Researcher: The target is the MOSC domain-containing protein YiiM from Armatimonas, possibly just one domain of it: MIRTIHVAATSWAPMESVTSARLLKDSGIAGDRETENITLIEAEVVDTEGFAPGESRRNITVTGVALNPLVGKRFRVGGVLCEGTELCQPCAKLEAHTQRPGLARRLVNQAGIRARVLEEGEIHVGDTITEETGE

The starting binder is a nanobody: EVQLVESGGGLVQPGGSLTLSCAASGFSISIYELAWYRQAPGKKRELVAGISPSGSTIYMDSVKGRFTISRDNAKNSVYLQMNSLRAEDTAVYYCAAHSVRDDEEDYWGQGTLVTVSS

Here is the predicted structure of the unmutated complex.
Amino acid sequence: MIRTIHVAATSWAPMESVTSARLLKDSGIAGDRETENITLIEAEVVDTEGFAPGESRRNITVTGVALNPLVGKRFRVGGVLCEGTELCQPCAKLEAHTQRPGLARRLVNQAGIRARVLEEGEIHVGDTITEETGE
Amino acid sequence: EVQLVESGGGLVQPGGSLTLSCAASGFSISIYELAWYRQAPGKKRELVAGISPSGSTIYMDSVKGRFTISRDNAKNSVYLQMNSLRAEDTAVYYCAAHSVRDDEEDYWGQGTLVTVSS
């Protein structure tokens, strides 16, 4: 389930909370940076690290789903079809932005995933995350 | 081997103009958000201007209408045209390349000094 949605128009701007967002095929989220994809993170990671809202700099914070297994798989964010493409790794840039020494080491393979948007559609806080069954 | 090198700083009188240049080597700027920052003595580094890969720009309020950021991907360079300079624009100016992806490294120049005084 989507807990929060955050976007930033530029890499140097703070993330801003929104209650809904338009996902654009092969482009990401309308109004976000020009990354050509979206990012997701588990709310448990955000809570354990003590991130303020949007401090993780991921687009979509979700509860009740493990994200890493979705790499290489299709899934729906609400009604919007996506495909997990890779793990997001924490880097020195995120450490510096958050002023949290050691963050990169603590969150290796735990800092969320990147996904392609396969179909245009709108998502909302409270929407479910469901693996697409192709079997 | 990755470098950003600023040039064009110097001493200028109030109301004058300068053009700062920043040349990148060791990587292509084409997919980077490019920015100029400045830091006056005893103050925090602040964003002056930014330009996205598609050419969209942002400026801090105090420089709007006076400064223009531009990029030339073919020359692997970013520029800051500074007009109507004021004493408060005195600072070390830094060029930066920010990846639009948070899991990729950013790059920073070493800075060029701009002094605005009579």

With each chain numbered sequentially, how does it sit?

Modeller: These structures and binding effects are all computed, with no assay behind them. Binder Glu33, Ala35, Leu47, Ile58 and His98 gather around target Trp12. CDR2 reaches target Glu34, while aspartates in CDR3 pair with target Arg33, Arg57, Lys93 and Arg114. This design is our reference until a variant outranks it.

Researcher: In CDR2, Ser54 hydrogen-bonds to target Glu34. Does predicted binding drop with S54Y?

Modeller: No, it holds steady, and the reference stays. The variant's placement is uncertain, so contacts cannot explain the tie.

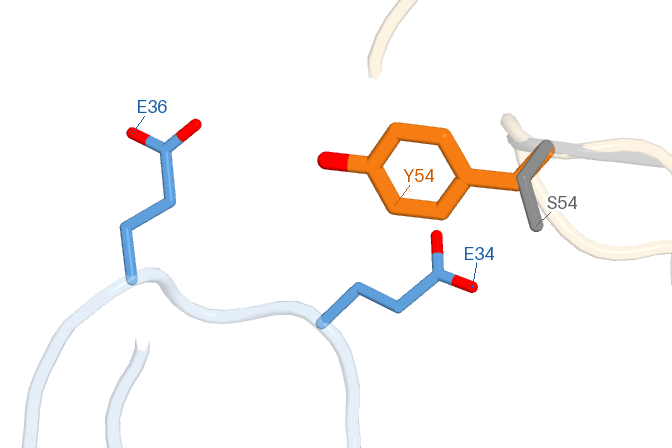
S54Y laid onto the earlier pose, with the old side chain gray, the new one orange, and target Glu34 and Glu36 blue. Each close-up shows one of several predicted models, with close polar atoms joined by dashes; some don't hold up in repeat predictions, and the text doesn't count them.

Researcher: Val100 in CDR3 rests against target Thr35. Can V100E out-bind the reference?

Modeller: No, it is predicted to fall short. No reliable pose emerges, but burying a charge where valine sits may be costly.

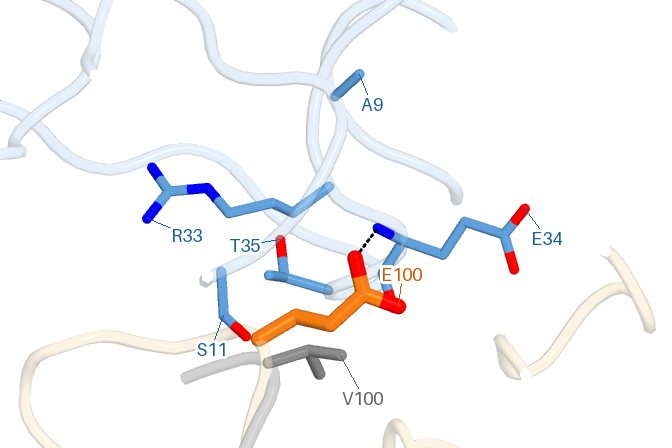
V100E with target Arg33, Glu34 and Thr35.

Researcher: CDR2's Gly50 grazes target Trp12. In CDR3, Asp102 pairs with target Arg33 and Arg57, and Asp103 with target Arg114. Would G50I/D102W/D103L bind better or worse?

Modeller: Worse than the reference, by prediction, with no dependable pose. Lost salt bridges or crowding at Trp12 could be responsible; this round cannot separate them.

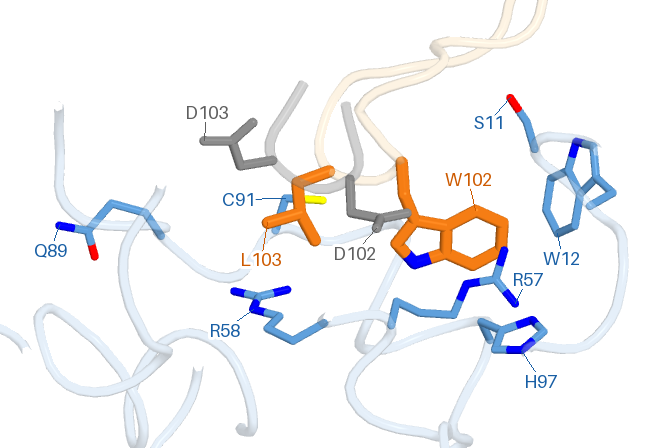
D102W and D103L with target Arg57, Arg58 and Gln89.

Researcher: Pro53 in CDR2 only brushes target Glu34. Does P53I push affinity up or down?

Modeller: Up, in the predictions, so this becomes the reference. Ile53 now lies against Glu34. Better side-chain contact may help, as may freeing the backbone from proline's ring.

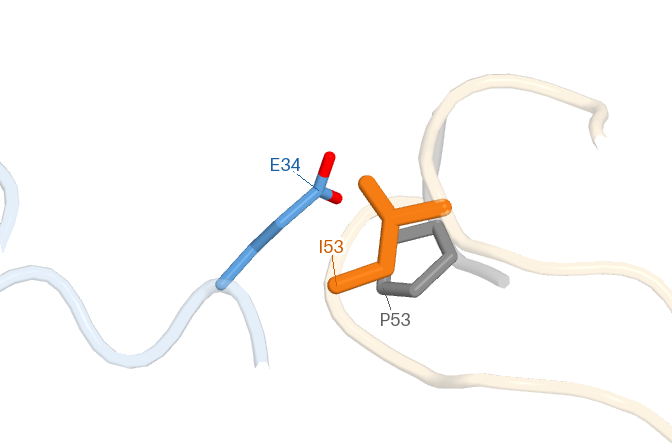
P53I with target Glu34.

Researcher: CDR1's Glu33 contacts target Thr10, Ser11 and Trp12, hydrogen-bonding to Ser11. Binder Ile53 meets target Glu34, and binder Asp103 meets target Gln89 and Arg114. Judge E33T/I53Y/D103L: does binding drop?

Modeller: Yes, predicted binding drops sharply, and the pose is unresolved. Threonine may be too short to reach Ser11, and leucine cannot form a salt bridge, but no single substitution can be blamed.

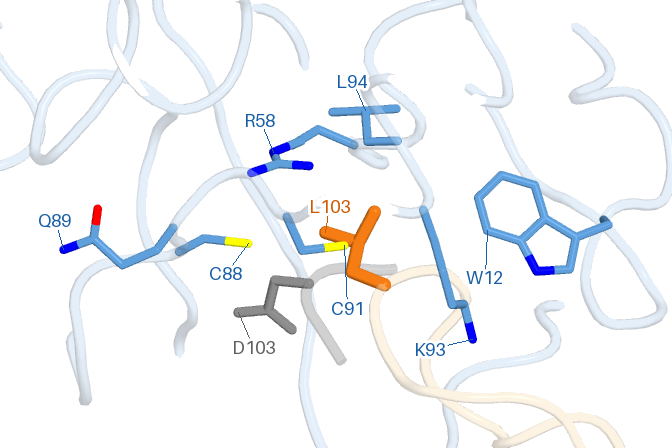
D103L with target Cys88, Gln89 and Lys93.

Researcher: Ile58 in CDR2 leans on target Trp12. Can I58E out-bind the reference?

Modeller: Yes, it is predicted to, and it carries forward. Glu58 hydrogen-bonds to Trp12. Tryptophan is largely nonpolar, but its ring NH is a donor, so an acceptor may suit this spot better than hydrocarbon does.

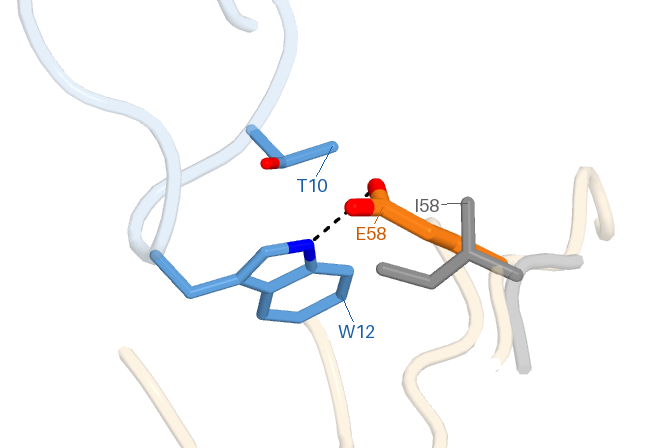
I58E with target Thr10 and Trp12.

Researcher: Binder Gly50 lies just within reach of that tryptophan. Would G50S bind better or worse?

Modeller: Far worse than the reference, as modelled. Without a trustworthy pose, I can only infer that there is little room for a side chain, which also fits the earlier combination containing G50I.

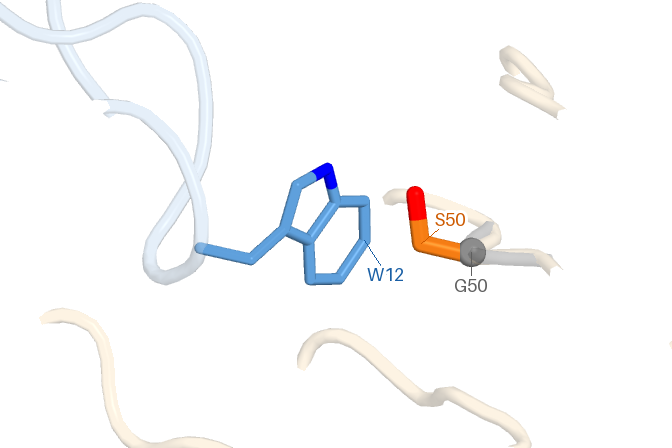
G50S laid onto the earlier pose, with target Trp12.

Researcher: Binder Asp102 forms salt bridges with target Arg33 and Arg57. Does D102I move affinity up or down?

Modeller: Down, by prediction. Ile102 lies against target Arg57 and Arg58, but the bridges vanish, and binder Ile53 and Val100 lose their packing. Nonpolar contact seems a poor substitute for charge pairing here.

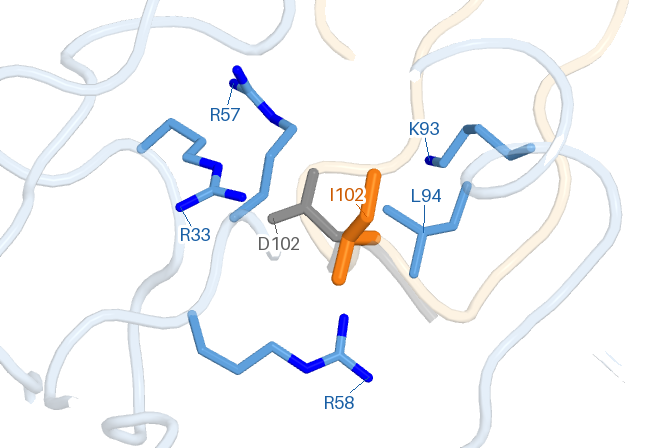
D102I with target Arg33, Arg57 and Arg58.

Researcher: Judge D102A, at the same bridging aspartate: does binding drop?

Modeller: Yes, computed binding drops. Alanine only skims the basic patch, and new contacts from binder Glu105 to target Ala92 and Lys93 do not compensate. Since small and bulky replacements both lose, the missing charge is the likely cause.

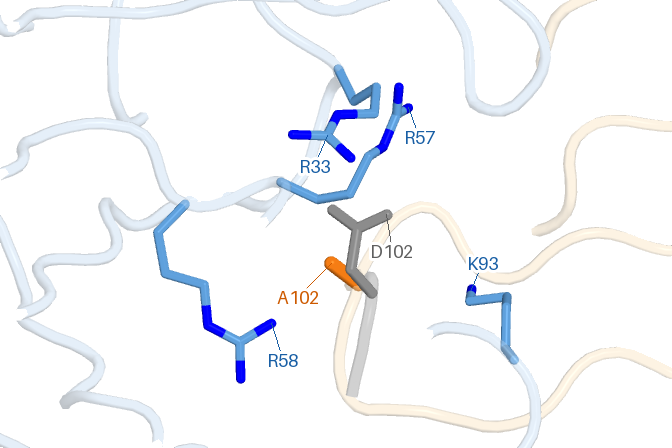
D102A with target Arg33, Arg57, Arg58 and Lys93.

Researcher: CDR2's Ile51 and Ser52 hardly reach target Trp12, while CDR3's Ser99 makes backbone hydrogen bonds to target Ser11 and Lys93. Can I51V/S52T/S99E out-bind the reference?

Modeller: Yes, the prediction says it can, and all three carry forward. Val51 and Thr52 make only glancing contact, and Glu99 keeps just the Lys93 bond. Binder Ile53 and Val100 gain backbone hydrogen bonds to target Glu34 and Arg33 respectively, though binder Arg101 loses its bond to Lys93 and binder Glu33 nears the like-charged Glu34. The loops may settle better overall.

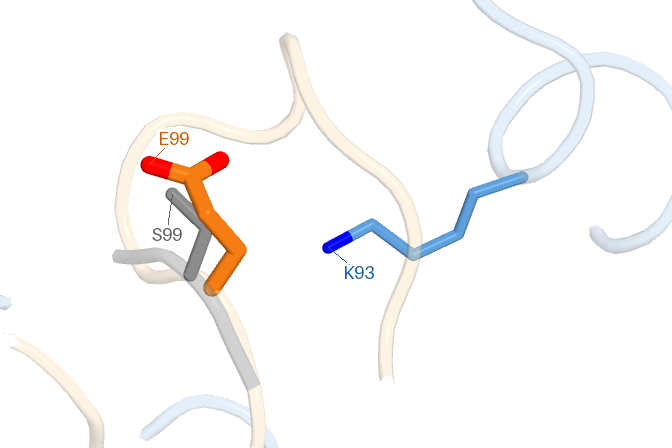
S99E with target Lys93.

Researcher: Binder Ser54 bonds to target Glu34, binder Val100 contacts target Arg33 and Thr35, and binder Asp102 now bridges to target Lys93 as well as its arginines. Would S54A/V100L/D102P bind better or worse?

Modeller: Far worse, in the predictions. Ala54 has no stable contact, Leu100 touches Arg33 without the former backbone bond, and Pro102 makes no salt bridges. Binder Ile53 also releases Glu34. Losing Asp102 probably contributes, though the shares are unknown.

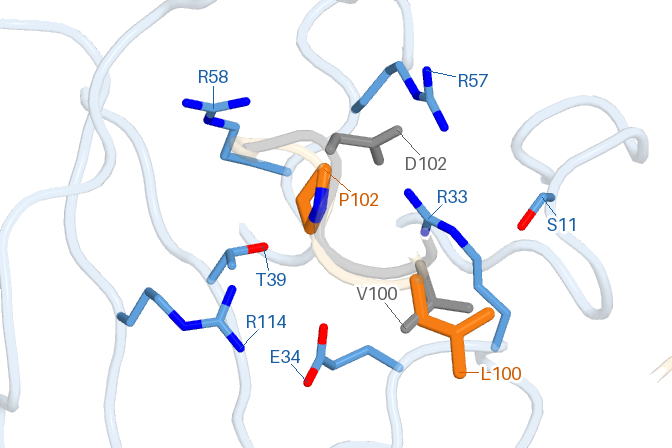
D102P and V100L with target Arg33, Glu34 and Arg57.

Researcher: Binder Ser54 holds target Glu34 through both backbone and side chain. Does S54N push affinity up or down?

Modeller: Down, as computed. Asn54 finds no lasting partner and binder Ile53 lets go of Glu34, which binder Val100 and Arg101 touch instead. Serine may fit this arrangement particularly well, but tyrosine ties in the starting design, so size alone is no explanation.

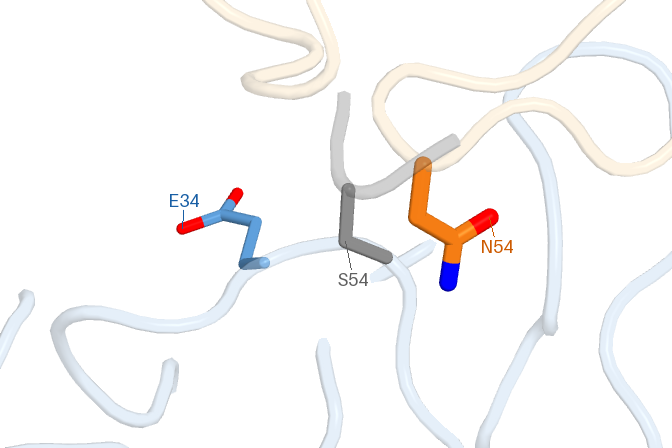
S54N with target Glu34.

Researcher: Binder Glu58 hydrogen-bonds to target Trp12. Does binding drop with E58M?

Modeller: Yes, it is expected to drop. Methionine rests on the tryptophan as isoleucine does. Both rank below glutamate, suggesting that polar contact is worth more here than packing.

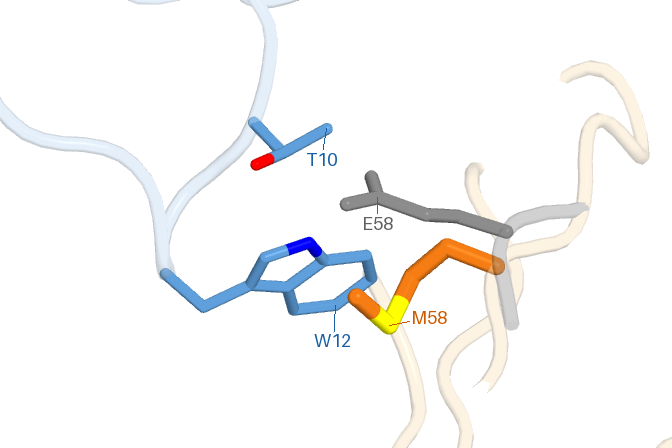
E58M with target Thr10 and Trp12.

Researcher: Binder Glu99 bonds through its backbone to target Lys93. Can the reversion E99S out-bind the reference?

Modeller: No, it is a predicted tie, so Glu99 stays. Serine keeps that bond and regains the one to target Ser11, while other backbone bonds come and go. The earlier gain therefore probably owes more to I51V, S52T or both.

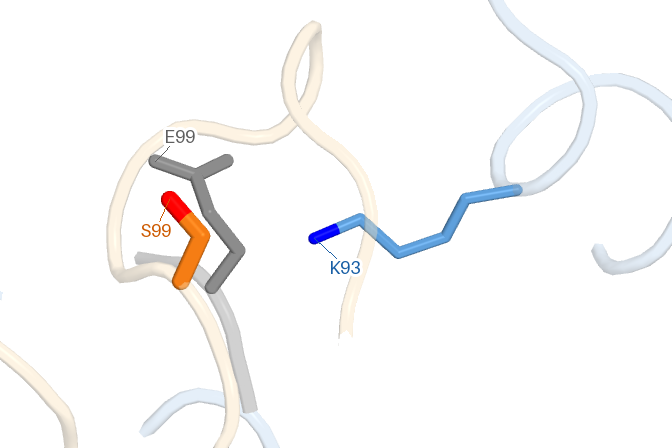
E99S with target Lys93.

Researcher: Binder Glu58 bonds to target Trp12. In CDR3, Glu104 holds target Lys93 by a backbone bond, and Asp106 holds it by a salt bridge. Would E58R/E104W/D106W bind better or worse?

Modeller: Far worse, by prediction, with no settled pose. Removing acids and adding bulk near a basic surface plausibly hurts, but the effects are entangled.

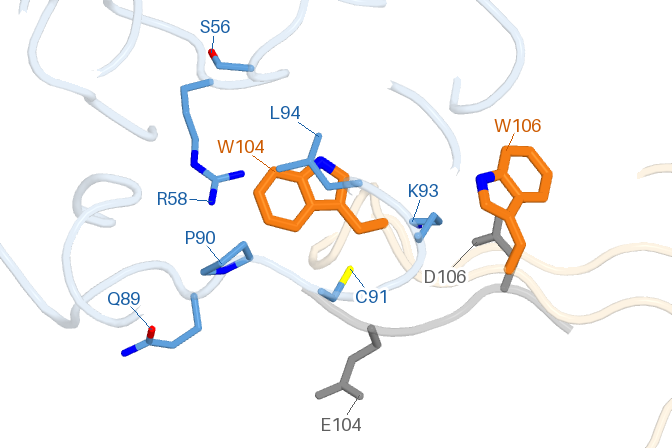
E104W and D106W laid onto the earlier pose, with target Arg58, Gln89 and Lys93.

Researcher: Binder Asp106 lies against target Lys93 as well as pairing with its charge. Does D106Q alone send affinity up or down?

Modeller: Steeply down, as modelled. Gln106 scarcely reaches Lys93, and binder Glu99 and Val100 lose their backbone bonds to the target. The salt bridge may anchor much of CDR3.

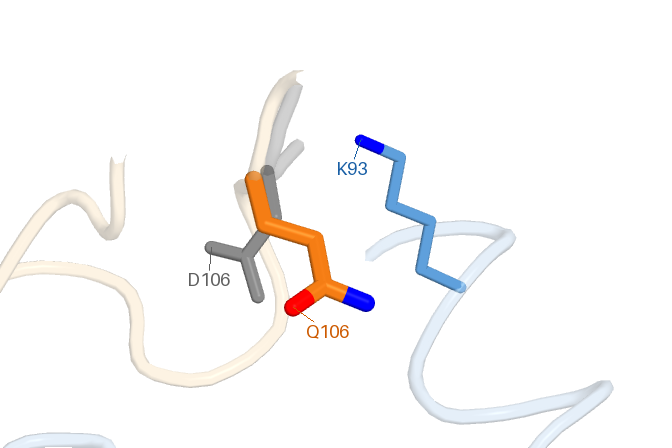
D106Q with target Lys93.

Researcher: Which design ranks best overall?

Modeller: The one carrying I51V/S52T/P53I/I58E/S99E, predicted to bind far better than the start, with a moderately confident interface: EVQLVESGGGLVQPGGSLTLSCAASGFSISIYELAWYRQAPGKKRELVAGVTISGSTEYMDSVKGRFTISRDNAKNSVYLQMNSLRAEDTAVYYCAAHEVRDDEEDYWGQGTLVTVSS

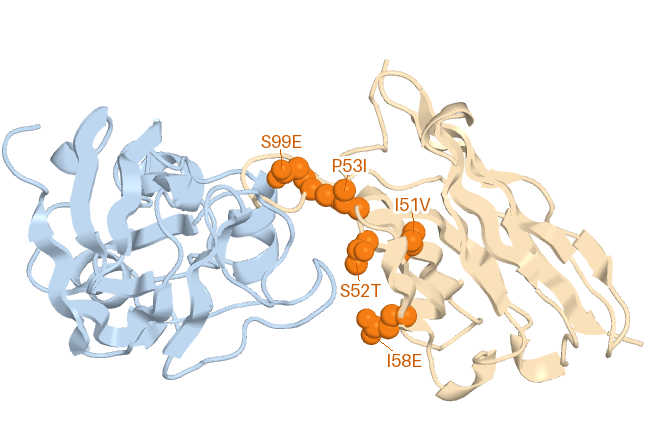
The final complex, with the target pale blue, the binder pale orange, and side chains that differ from the start as orange spheres.

Researcher: What does this target want from a binder?

Modeller: The predictions favor acids in CDR3 facing its basic residues: Asp102 for target Arg33, Arg57 and Lys93, and especially Asp106 for Lys93. Around target Trp12, they favor glycine at binder position 50 and a hydrogen-bonding glutamate at 58. Beside target Glu34, they favor isoleucine over proline at binder position 53, and serine over asparagine at 54. Binder Glu33 and Asp103 look useful too, though neither is changed alone, while position 99 accepts serine or glutamate.

They disfavor neutralizing binder Asp102 or Asp106, adding a side chain at 50, or making 58 nonpolar. Nor is acid welcome everywhere: at binder position 100, valine outranks glutamate.